# Designing a minibinder for an ACT domain protein

The target is an amino acid-binding ACT domain protein, possibly just one domain of it. The binding site spans several strands and their neighbouring loops, where nonpolar side chains lie among charged ones.

Target sequence: MFVKQISVFLENKPGKLSQVTDILEKNDIDISAISIADTTEFGILRMIVNKPEEAVAAIKAEKFPVSTTEVLAVEVADKPGGLNLALQTLNEAGVSIEYLYSFIKRNGKRALILFRVEDPEKAVEVLQSAGIKLYTTEEINSL

Starting binder, 85 residues: GPATPASRAAARASLRILKRLARGFKREEGRRLISLFSRLLGASSEVQRKASRTVDRLERGAIPPEDGILALEHLVQEAEAEANQ

Predicted starting complex, target first:
Amino acid sequence: MFVKQISVFLENKPGKLSQVTDILEKNDIDISAISIADTTEFGILRMIVNKPEEAVAAIKAEKFPVSTTEVLAVEVADKPGGLNLALQTLNEAGVSIEYLYSFIKRNGKRALILFRVEDPEKAVEVLQSAGIKLYTTEEINSL
Amino acid sequence: GPATPASRAAARASLRILKRLARGFKREEGRRLISLFSRLLGASSEVQRKASRTVDRLERGAIPPEDGILALEHLVQEAEAEANQ
Repeated sequence: MFVKQISVFLENKPGKLSQVTDILEKNDIDISAISIADTTEFGILRMIVNKPEEAVAAIKAEKFPVSTTEVLAVEVADKPGGLNLALQTLNEAGVSIEYLYSFIKRNGKRALILFRVEDPEKAVEVLQSAGIKLYTTEEINSL
Repeated sequence: GPATPASRAAARASLRILKRLARGFKREEGRRLISLFSRLLGASSEVQRKASRTVDRLERGAIPPEDGILALEHLVQEAEAEANQ
């Protein structure tokens, strides 16, 4: 029940982000979620895309350090308290969350949140046991 | 500039820290981090300082191992570009 995240190293220099998005555009690759984790010296661009293998190949060909990471795509109610059920479920199970960010595609009254966690197999088990829906990459691409 | 005895000593100290940290990472990630850092022991003093700061971030938990790998891969590219100047 994992989704492939693309992680790209970005120098702290003007235009690096747009260079990556230009690569994706030229290869007809759609971005479904995006986030940047900044340090004082560089950033890590995190993305969910519809063609992850093609994205990695194209980005690598342009000499950007790039890799894939497995994340969870968790459906939450798009209302006050909706995210909190997922967070409480993980916390009560002792699952540490490294980071999260939201999906950008419209989904009506539901939101899709990407989670990177330390113990992903346990996270899947406890979230599903709590009745929380998880999406695969294929399911995300159907949205 | 080129590596000095002081900058190499500092880089070797950072490598020792990284080897200790790697015991807590997934085996493949730890091996990759150590391999990449080891390639930087012959790099410029500036690249060595950047590599050491990456190890500091890993030690503090400020970045996960997979992001540290990307940062060190970039530094290897930087070191290669310097060697070709």

On the binder's fourth helix, Leu70, Ala71 and His74 cover a patch that includes the target's Phe9, Phe42, Ile44 and Pro65. Binder Glu66 and Asp67 pair with the target's Arg116 and Arg46, while Arg53 and Arg57, on the binder's third helix, pair with the target's Glu41.

All structures and binding outcomes here are model predictions, and experiments might show otherwise. Each step makes changes to the parent, meaning the best binder so far.

## 1. What follows from changing arginine 53 to leucine and alanine 71 to asparagine?

The variant ranks far worse, and the model cannot place it reliably. Leucine cannot keep the salt bridge to the target's Glu41, and asparagine brings a polar amide where alanine rested on the target's Phe9 and Phe42. Either could be responsible.

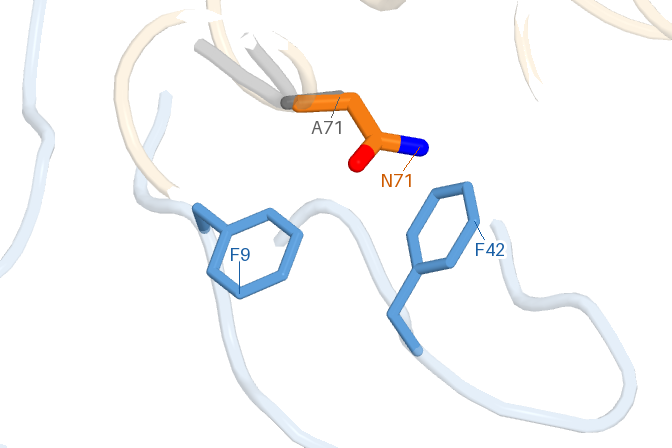
Alanine 71 (old side chain, gray) to asparagine (new, orange), with target Phe9 and Phe42 (blue). Dashes in these pictures mark polar contacts in a single prediction; the text goes by what most predictions agree on, which may be fewer bonds.

## 2. How about arginine 57 to glycine and glutamate 66 to valine?

The calculation strongly disfavors this pair and finds no dependable pose. Glycine removes the side chain that met the target's Thr39, Thr40 and Glu41, while valine has no charge to offer the target's Arg116.

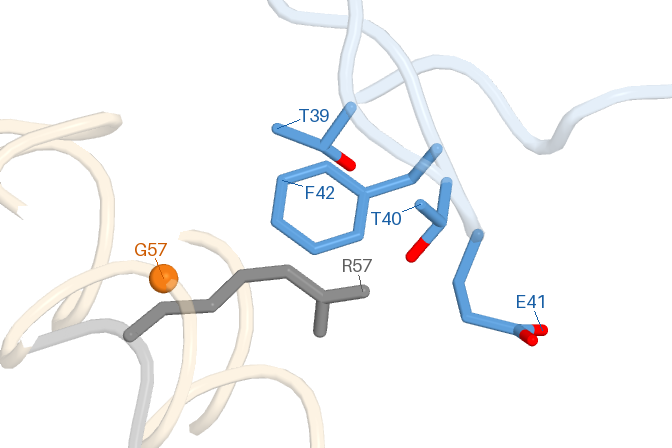
Arginine 57 to glycine, with target Thr39, Thr40, Glu41 and Phe42.

## 3. What if glutamate 66 goes to tyrosine and aspartate 67 to arginine?

Predicted binding is far weaker, with no settled placement. Both acids paired with target arginines, and a positive charge at position 67 may now repel the target's Arg46.

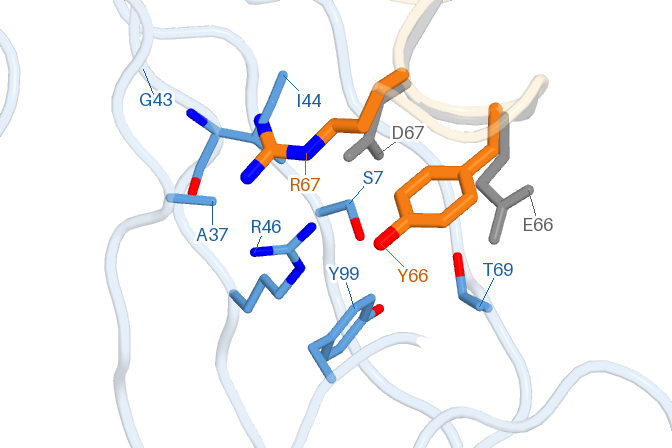
Glutamate 66 to tyrosine and aspartate 67 to arginine, overlaid on the parent's pose near target Ile44, Arg46 and Tyr99.

## 4. What comes of glutamate 66 to arginine with histidine 74 to isoleucine?

This design underperforms badly in silico, and its pose is uncertain. The charge facing the target's Arg116 is reversed. Isoleucine also lacks the ring that lay against the target's Phe9 and hydrogen-bonded to its Glu11.

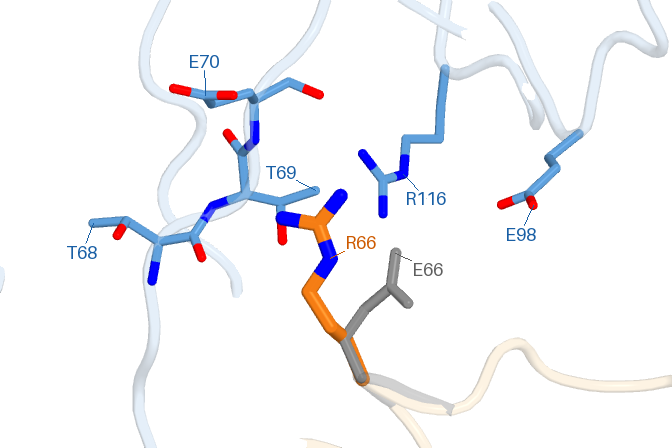
Glutamate 66 to arginine, overlaid on the parent's pose near target Glu98 and Arg116.

## 5. How do lysine 50 to arginine and histidine 74 to phenylalanine fare?

The variant ranks better and becomes the parent. Position 50, on the third helix, makes no lasting target contact before or after. Binder Phe74 gives up the hydrogen bond but still lies against the target's Phe9 and Glu11, and now reaches its Pro65.

A nonpolar ring plausibly suits this patch, although the two changes are not tested separately. The gain comes despite binder Glu78 now sitting near the target's like-charged Glu11.

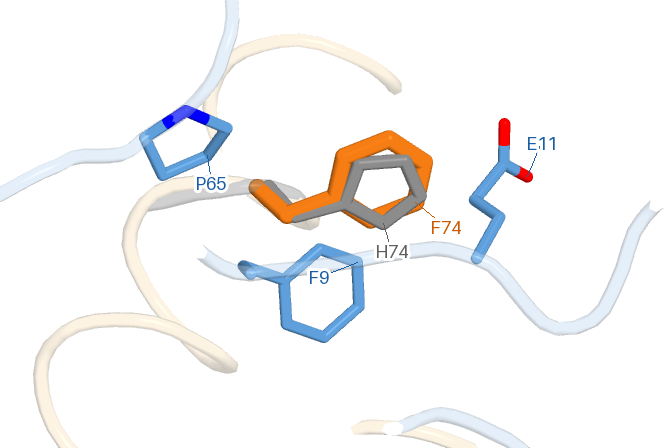
Histidine 74 to phenylalanine, with target Phe9, Glu11 and Pro65.

## 6. What about arginine 57 to lysine and leucine 70 to valine?

By the model, this variant is much less likely to bind. Lysine keeps the salt bridge to the target's Glu41 but loses the parent's hydrogen bond to target Thr40 and packing against target Phe42. Valine trades the target's Ser7 and Ile44 for its Phe9 and Ser67. Preserving charge and nonpolar character is apparently not enough, even with binder Glu66 gaining contacts.

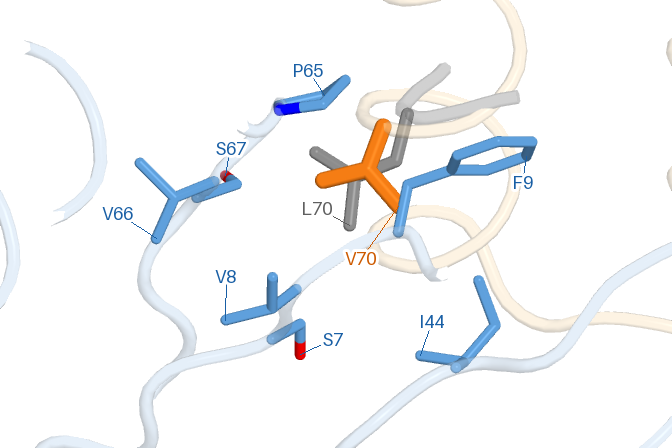
Leucine 70 to valine, with target Ser7, Phe9, Ile44, Pro65 and Val66.

## 7. What happens with glutamate 66 to methionine and leucine 70 to glutamine?

Predicted binding weakens sharply, and no trustworthy pose emerges. Methionine cannot form the salt bridge to the target's Arg116. Glutamine may be costly to bury where leucine met the target's Ile44, Pro65 and Val66.

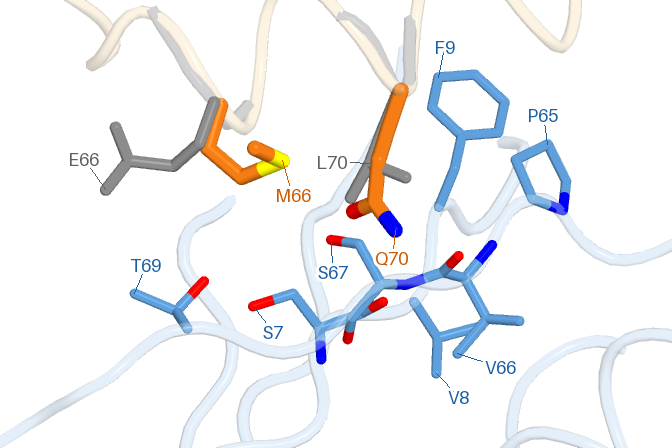
Leucine 70 to glutamine and glutamate 66 to methionine, overlaid on the parent's pose near target Pro65, Val66 and Thr69.

## 8. Where do arginine 57 to lysine and phenylalanine 74 to glycine lead?

The pair is heavily disfavored by the calculation. Lysine now rests on the target's Thr39 without arginine's polar contacts. Glycine only grazes the target's Phe9 and Pro65, and new contacts from binder Leu70 apparently fail to compensate.

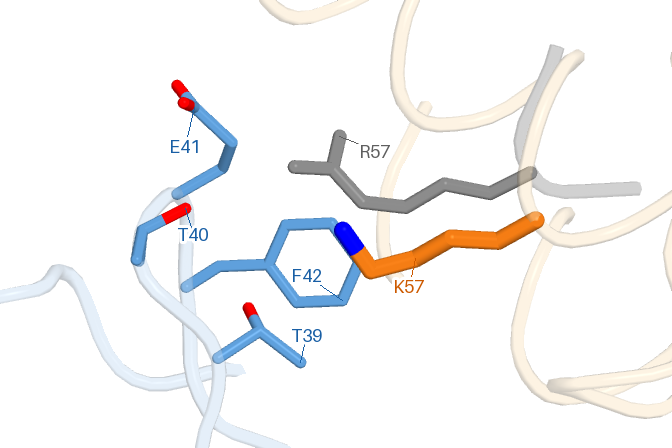
Arginine 57 to lysine, with target Thr39, Thr40, Glu41 and Phe42.

## 9. What if arginine 53 changes to lysine and phenylalanine 74 to leucine?

The design ranks far below the parent and cannot be placed with confidence. Lysine may pair less well with the target's Glu41, or leucine may cover its Phe9 and Pro65 less well than a flat ring does.

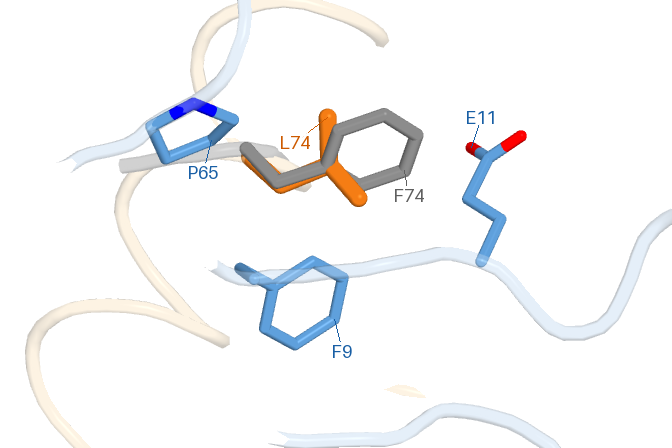
Phenylalanine 74 to leucine, with target Phe9, Glu11 and Pro65.

## 10. How does the binder respond to arginine 53 to asparagine and aspartate 67 to tyrosine?

It underperforms by a wide margin in silico. Both positions keep their target partners, Glu41 and Arg46, but through hydrogen bonds instead of salt bridges. This suggests that charge pairing matters at one or both sites.

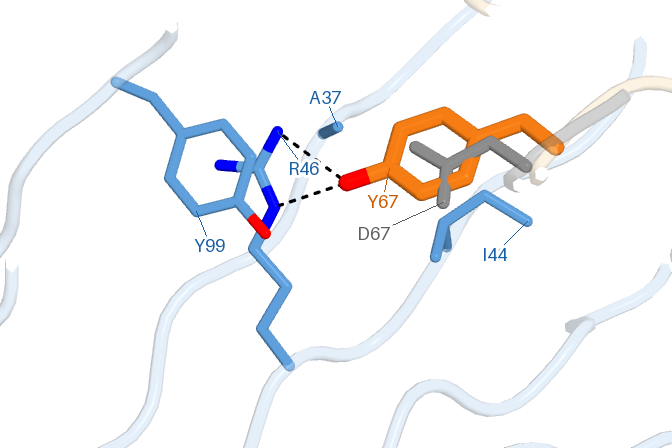
Aspartate 67 to tyrosine, with target Ile44, Arg46 and Tyr99.

## 11. What results from glutamate 66 to tyrosine and aspartate 67 to leucine?

Binding is far less likely by the model, which finds no convincing arrangement. Unlike step 3, this adds no positive charge, so replacing the acids that face the target's Arg116 and Arg46 seems harmful even without charge repulsion.

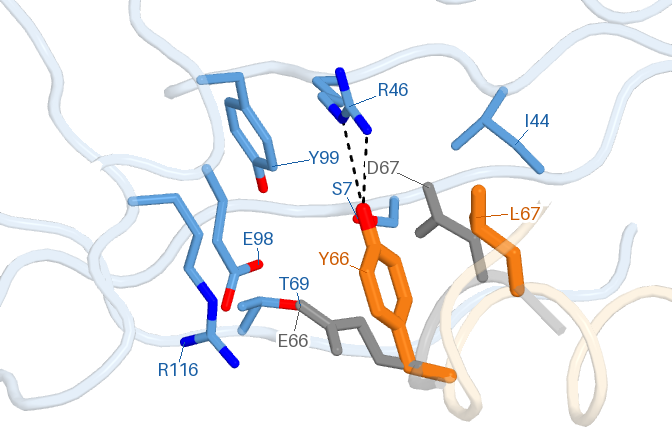
Glutamate 66 to tyrosine and aspartate 67 to leucine, with target Ile44, Arg46 and Arg116.

## 12. How about alanine 71 to leucine and glutamine 77 to tryptophan?

The variant ranks much worse. Leucine touches the same target rings as alanine, Phe9 and Phe42. Further along the fourth helix, tryptophan loses glutamine's hydrogen bond to the backbone of target Lys63 and finds no stable replacement. Binder Arg53 and Arg57 also lose contacts, perhaps because the added bulk shifts the binder.

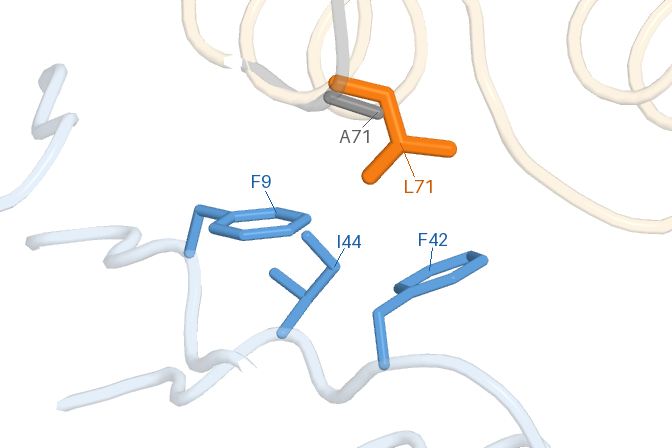
Alanine 71 to leucine, with target Phe9, Phe42 and Ile44.

## 13. What comes of aspartate 56 to glycine and arginine 57 to leucine?

This design outperforms the parent in silico and replaces it. Position 56 has no steady target contact in either form. Leucine gives up arginine's salt bridge and hydrogen bond, and lies against the target's Thr39, Glu41 and Phe42.

Nonpolar packing may serve well here while binder Arg53 still pairs with the target's Glu41, though the glycine could also contribute.

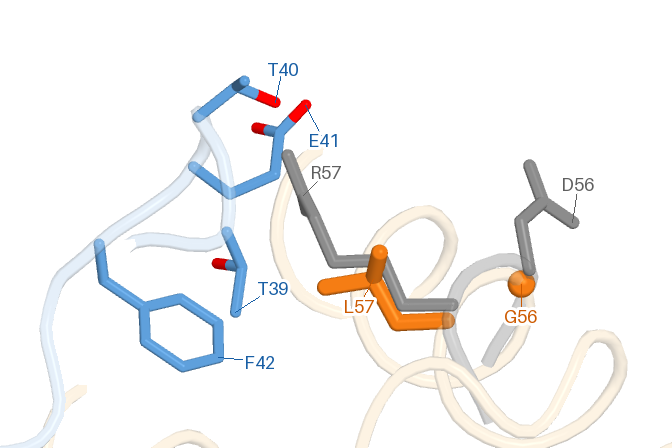
Arginine 57 to leucine and aspartate 56 to glycine, with target Thr39, Glu41 and Phe42.

## 14. What happens with isoleucine 63 to phenylalanine and phenylalanine 74 to valine?

Predicted binding is much weaker. In a binder loop, position 63 keeps the target's Phe42 and adds its Thr39, but valine no longer reaches its Glu11. Binder Leu57 also leaves target Phe42, and binder Gln77 loses its hydrogen bond. These losses may outweigh the loop's new packing.

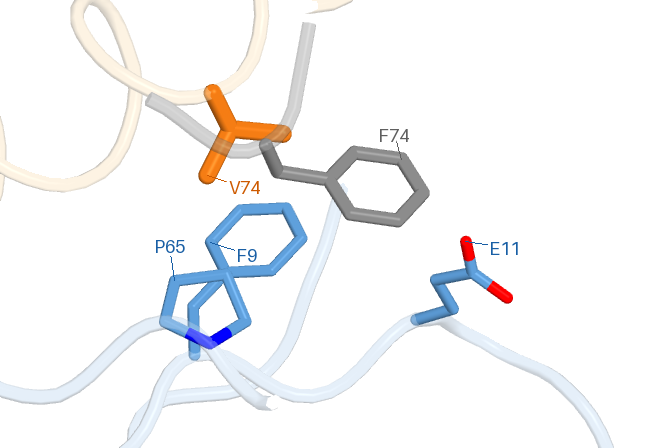
Phenylalanine 74 to valine, with target Phe9, Glu11 and Pro65.

## 15. How do leucine 57 to valine and leucine 70 to tryptophan fare?

The calculation strongly disfavors them. Valine keeps only the target's Thr39. Tryptophan spreads further across the target's strands, yet binder Gln77 loses its hydrogen bond. The large ring may displace the helix, so broader contact need not mean better fit.

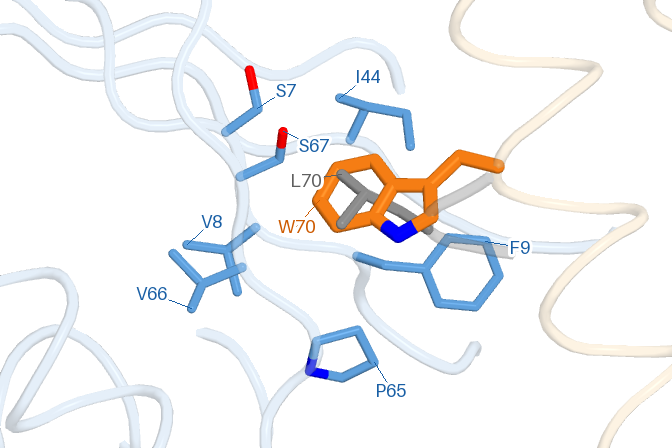
Leucine 70 to tryptophan, with target Ser7, Phe9, Ile44, Pro65 and Val66.

## 16. What if serine 14 goes to alanine and arginine 31 to glutamate?

The variant ranks about the same, and the parent stays. These positions, on the first and second helices, have no regular target contact before or after, which may explain why even a charge reversal is tolerated.

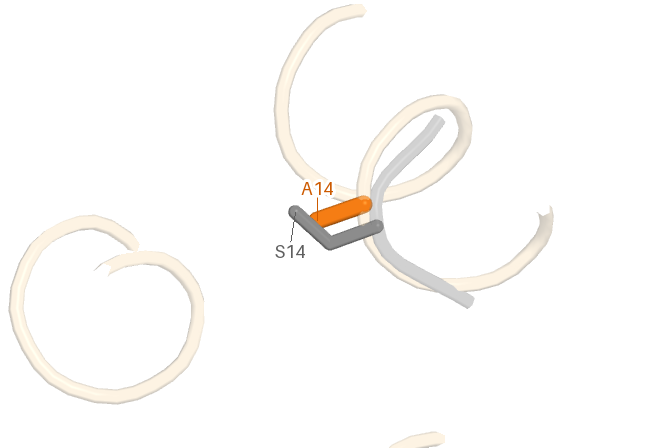
Serine 14 to alanine, with no target residue close enough to draw.

## 17. What about glycine 42 to asparagine and arginine 49 to asparagine?

Predicted binding is essentially unchanged, so neither change is kept. Binder position 42, in a loop, and position 49, on the third helix, hold no steady target contact in either design.

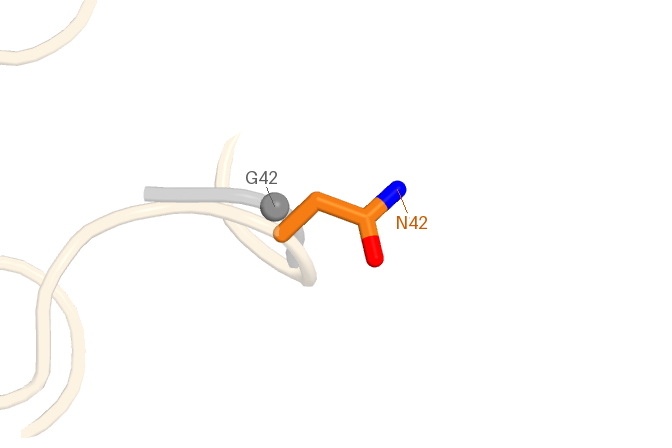
Glycine 42 to asparagine, with no target residue nearby.

## 18. Where do leucine 40 to valine and glycine 42 to asparagine lead?

The design performs about level with the parent in silico, and the parent is retained. Neither position 40, on the second helix, nor the loop residue engages the target consistently, before or after.

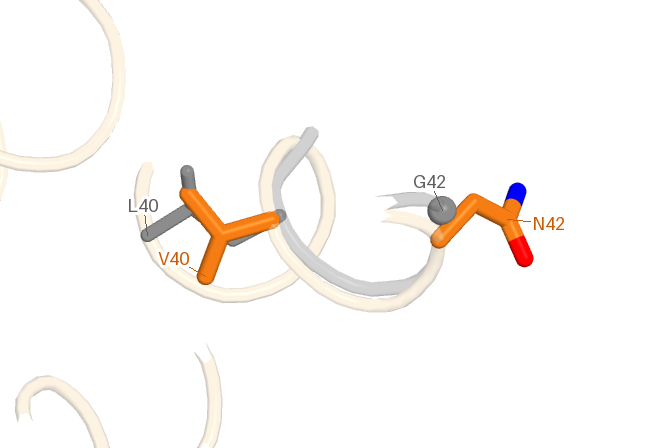
Leucine 40 to valine and glycine 42 to asparagine, with no target residue nearby.

## What the target wants from a binder

The best design comes from step 13. It carries lysine 50 to arginine, aspartate 56 to glycine, arginine 57 to leucine and histidine 74 to phenylalanine. It ranks far better than the start, with a confidently predicted interface.

Final sequence: GPATPASRAAARASLRILKRLARGFKREEGRRLISLFSRLLGASSEVQRRASRTVGLLERGAIPPEDGILALEFLVQEAEAEANQ

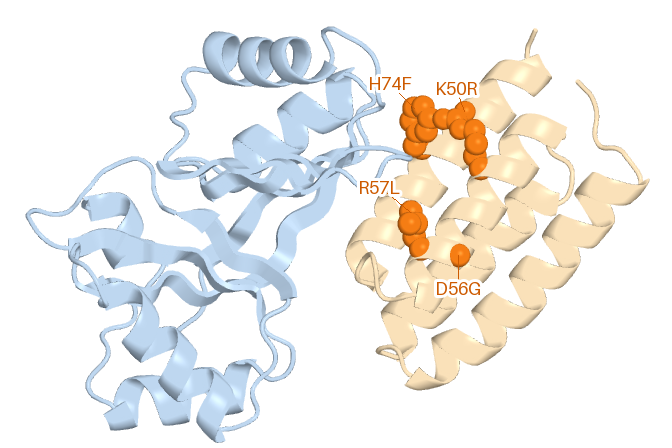
The final complex, with the target pale blue, the binder pale orange and side chains that differ from the start as orange spheres.

The predictions favor a closely fitted nonpolar centre on the binder: phenylalanine at 74 against target Phe9 and Pro65, leucine at 70 against target Pro65 and Val66, and a small alanine at 71. Binder Leu57 and Ile63 extend this surface over target Phe42.

Around that centre, they favor complementary polar groups: binder Arg53 for target Glu41, binder Glu66 and Asp67 for target Arg116 and Arg46, and binder Gln77 for the backbone of target Lys63.

They disfavor designs that remove those charges, lose the ring at 74, resize position 70, enlarge position 71 or make either of the last two polar. Because the changes all come in pairs, each of these single-position preferences remains an inference.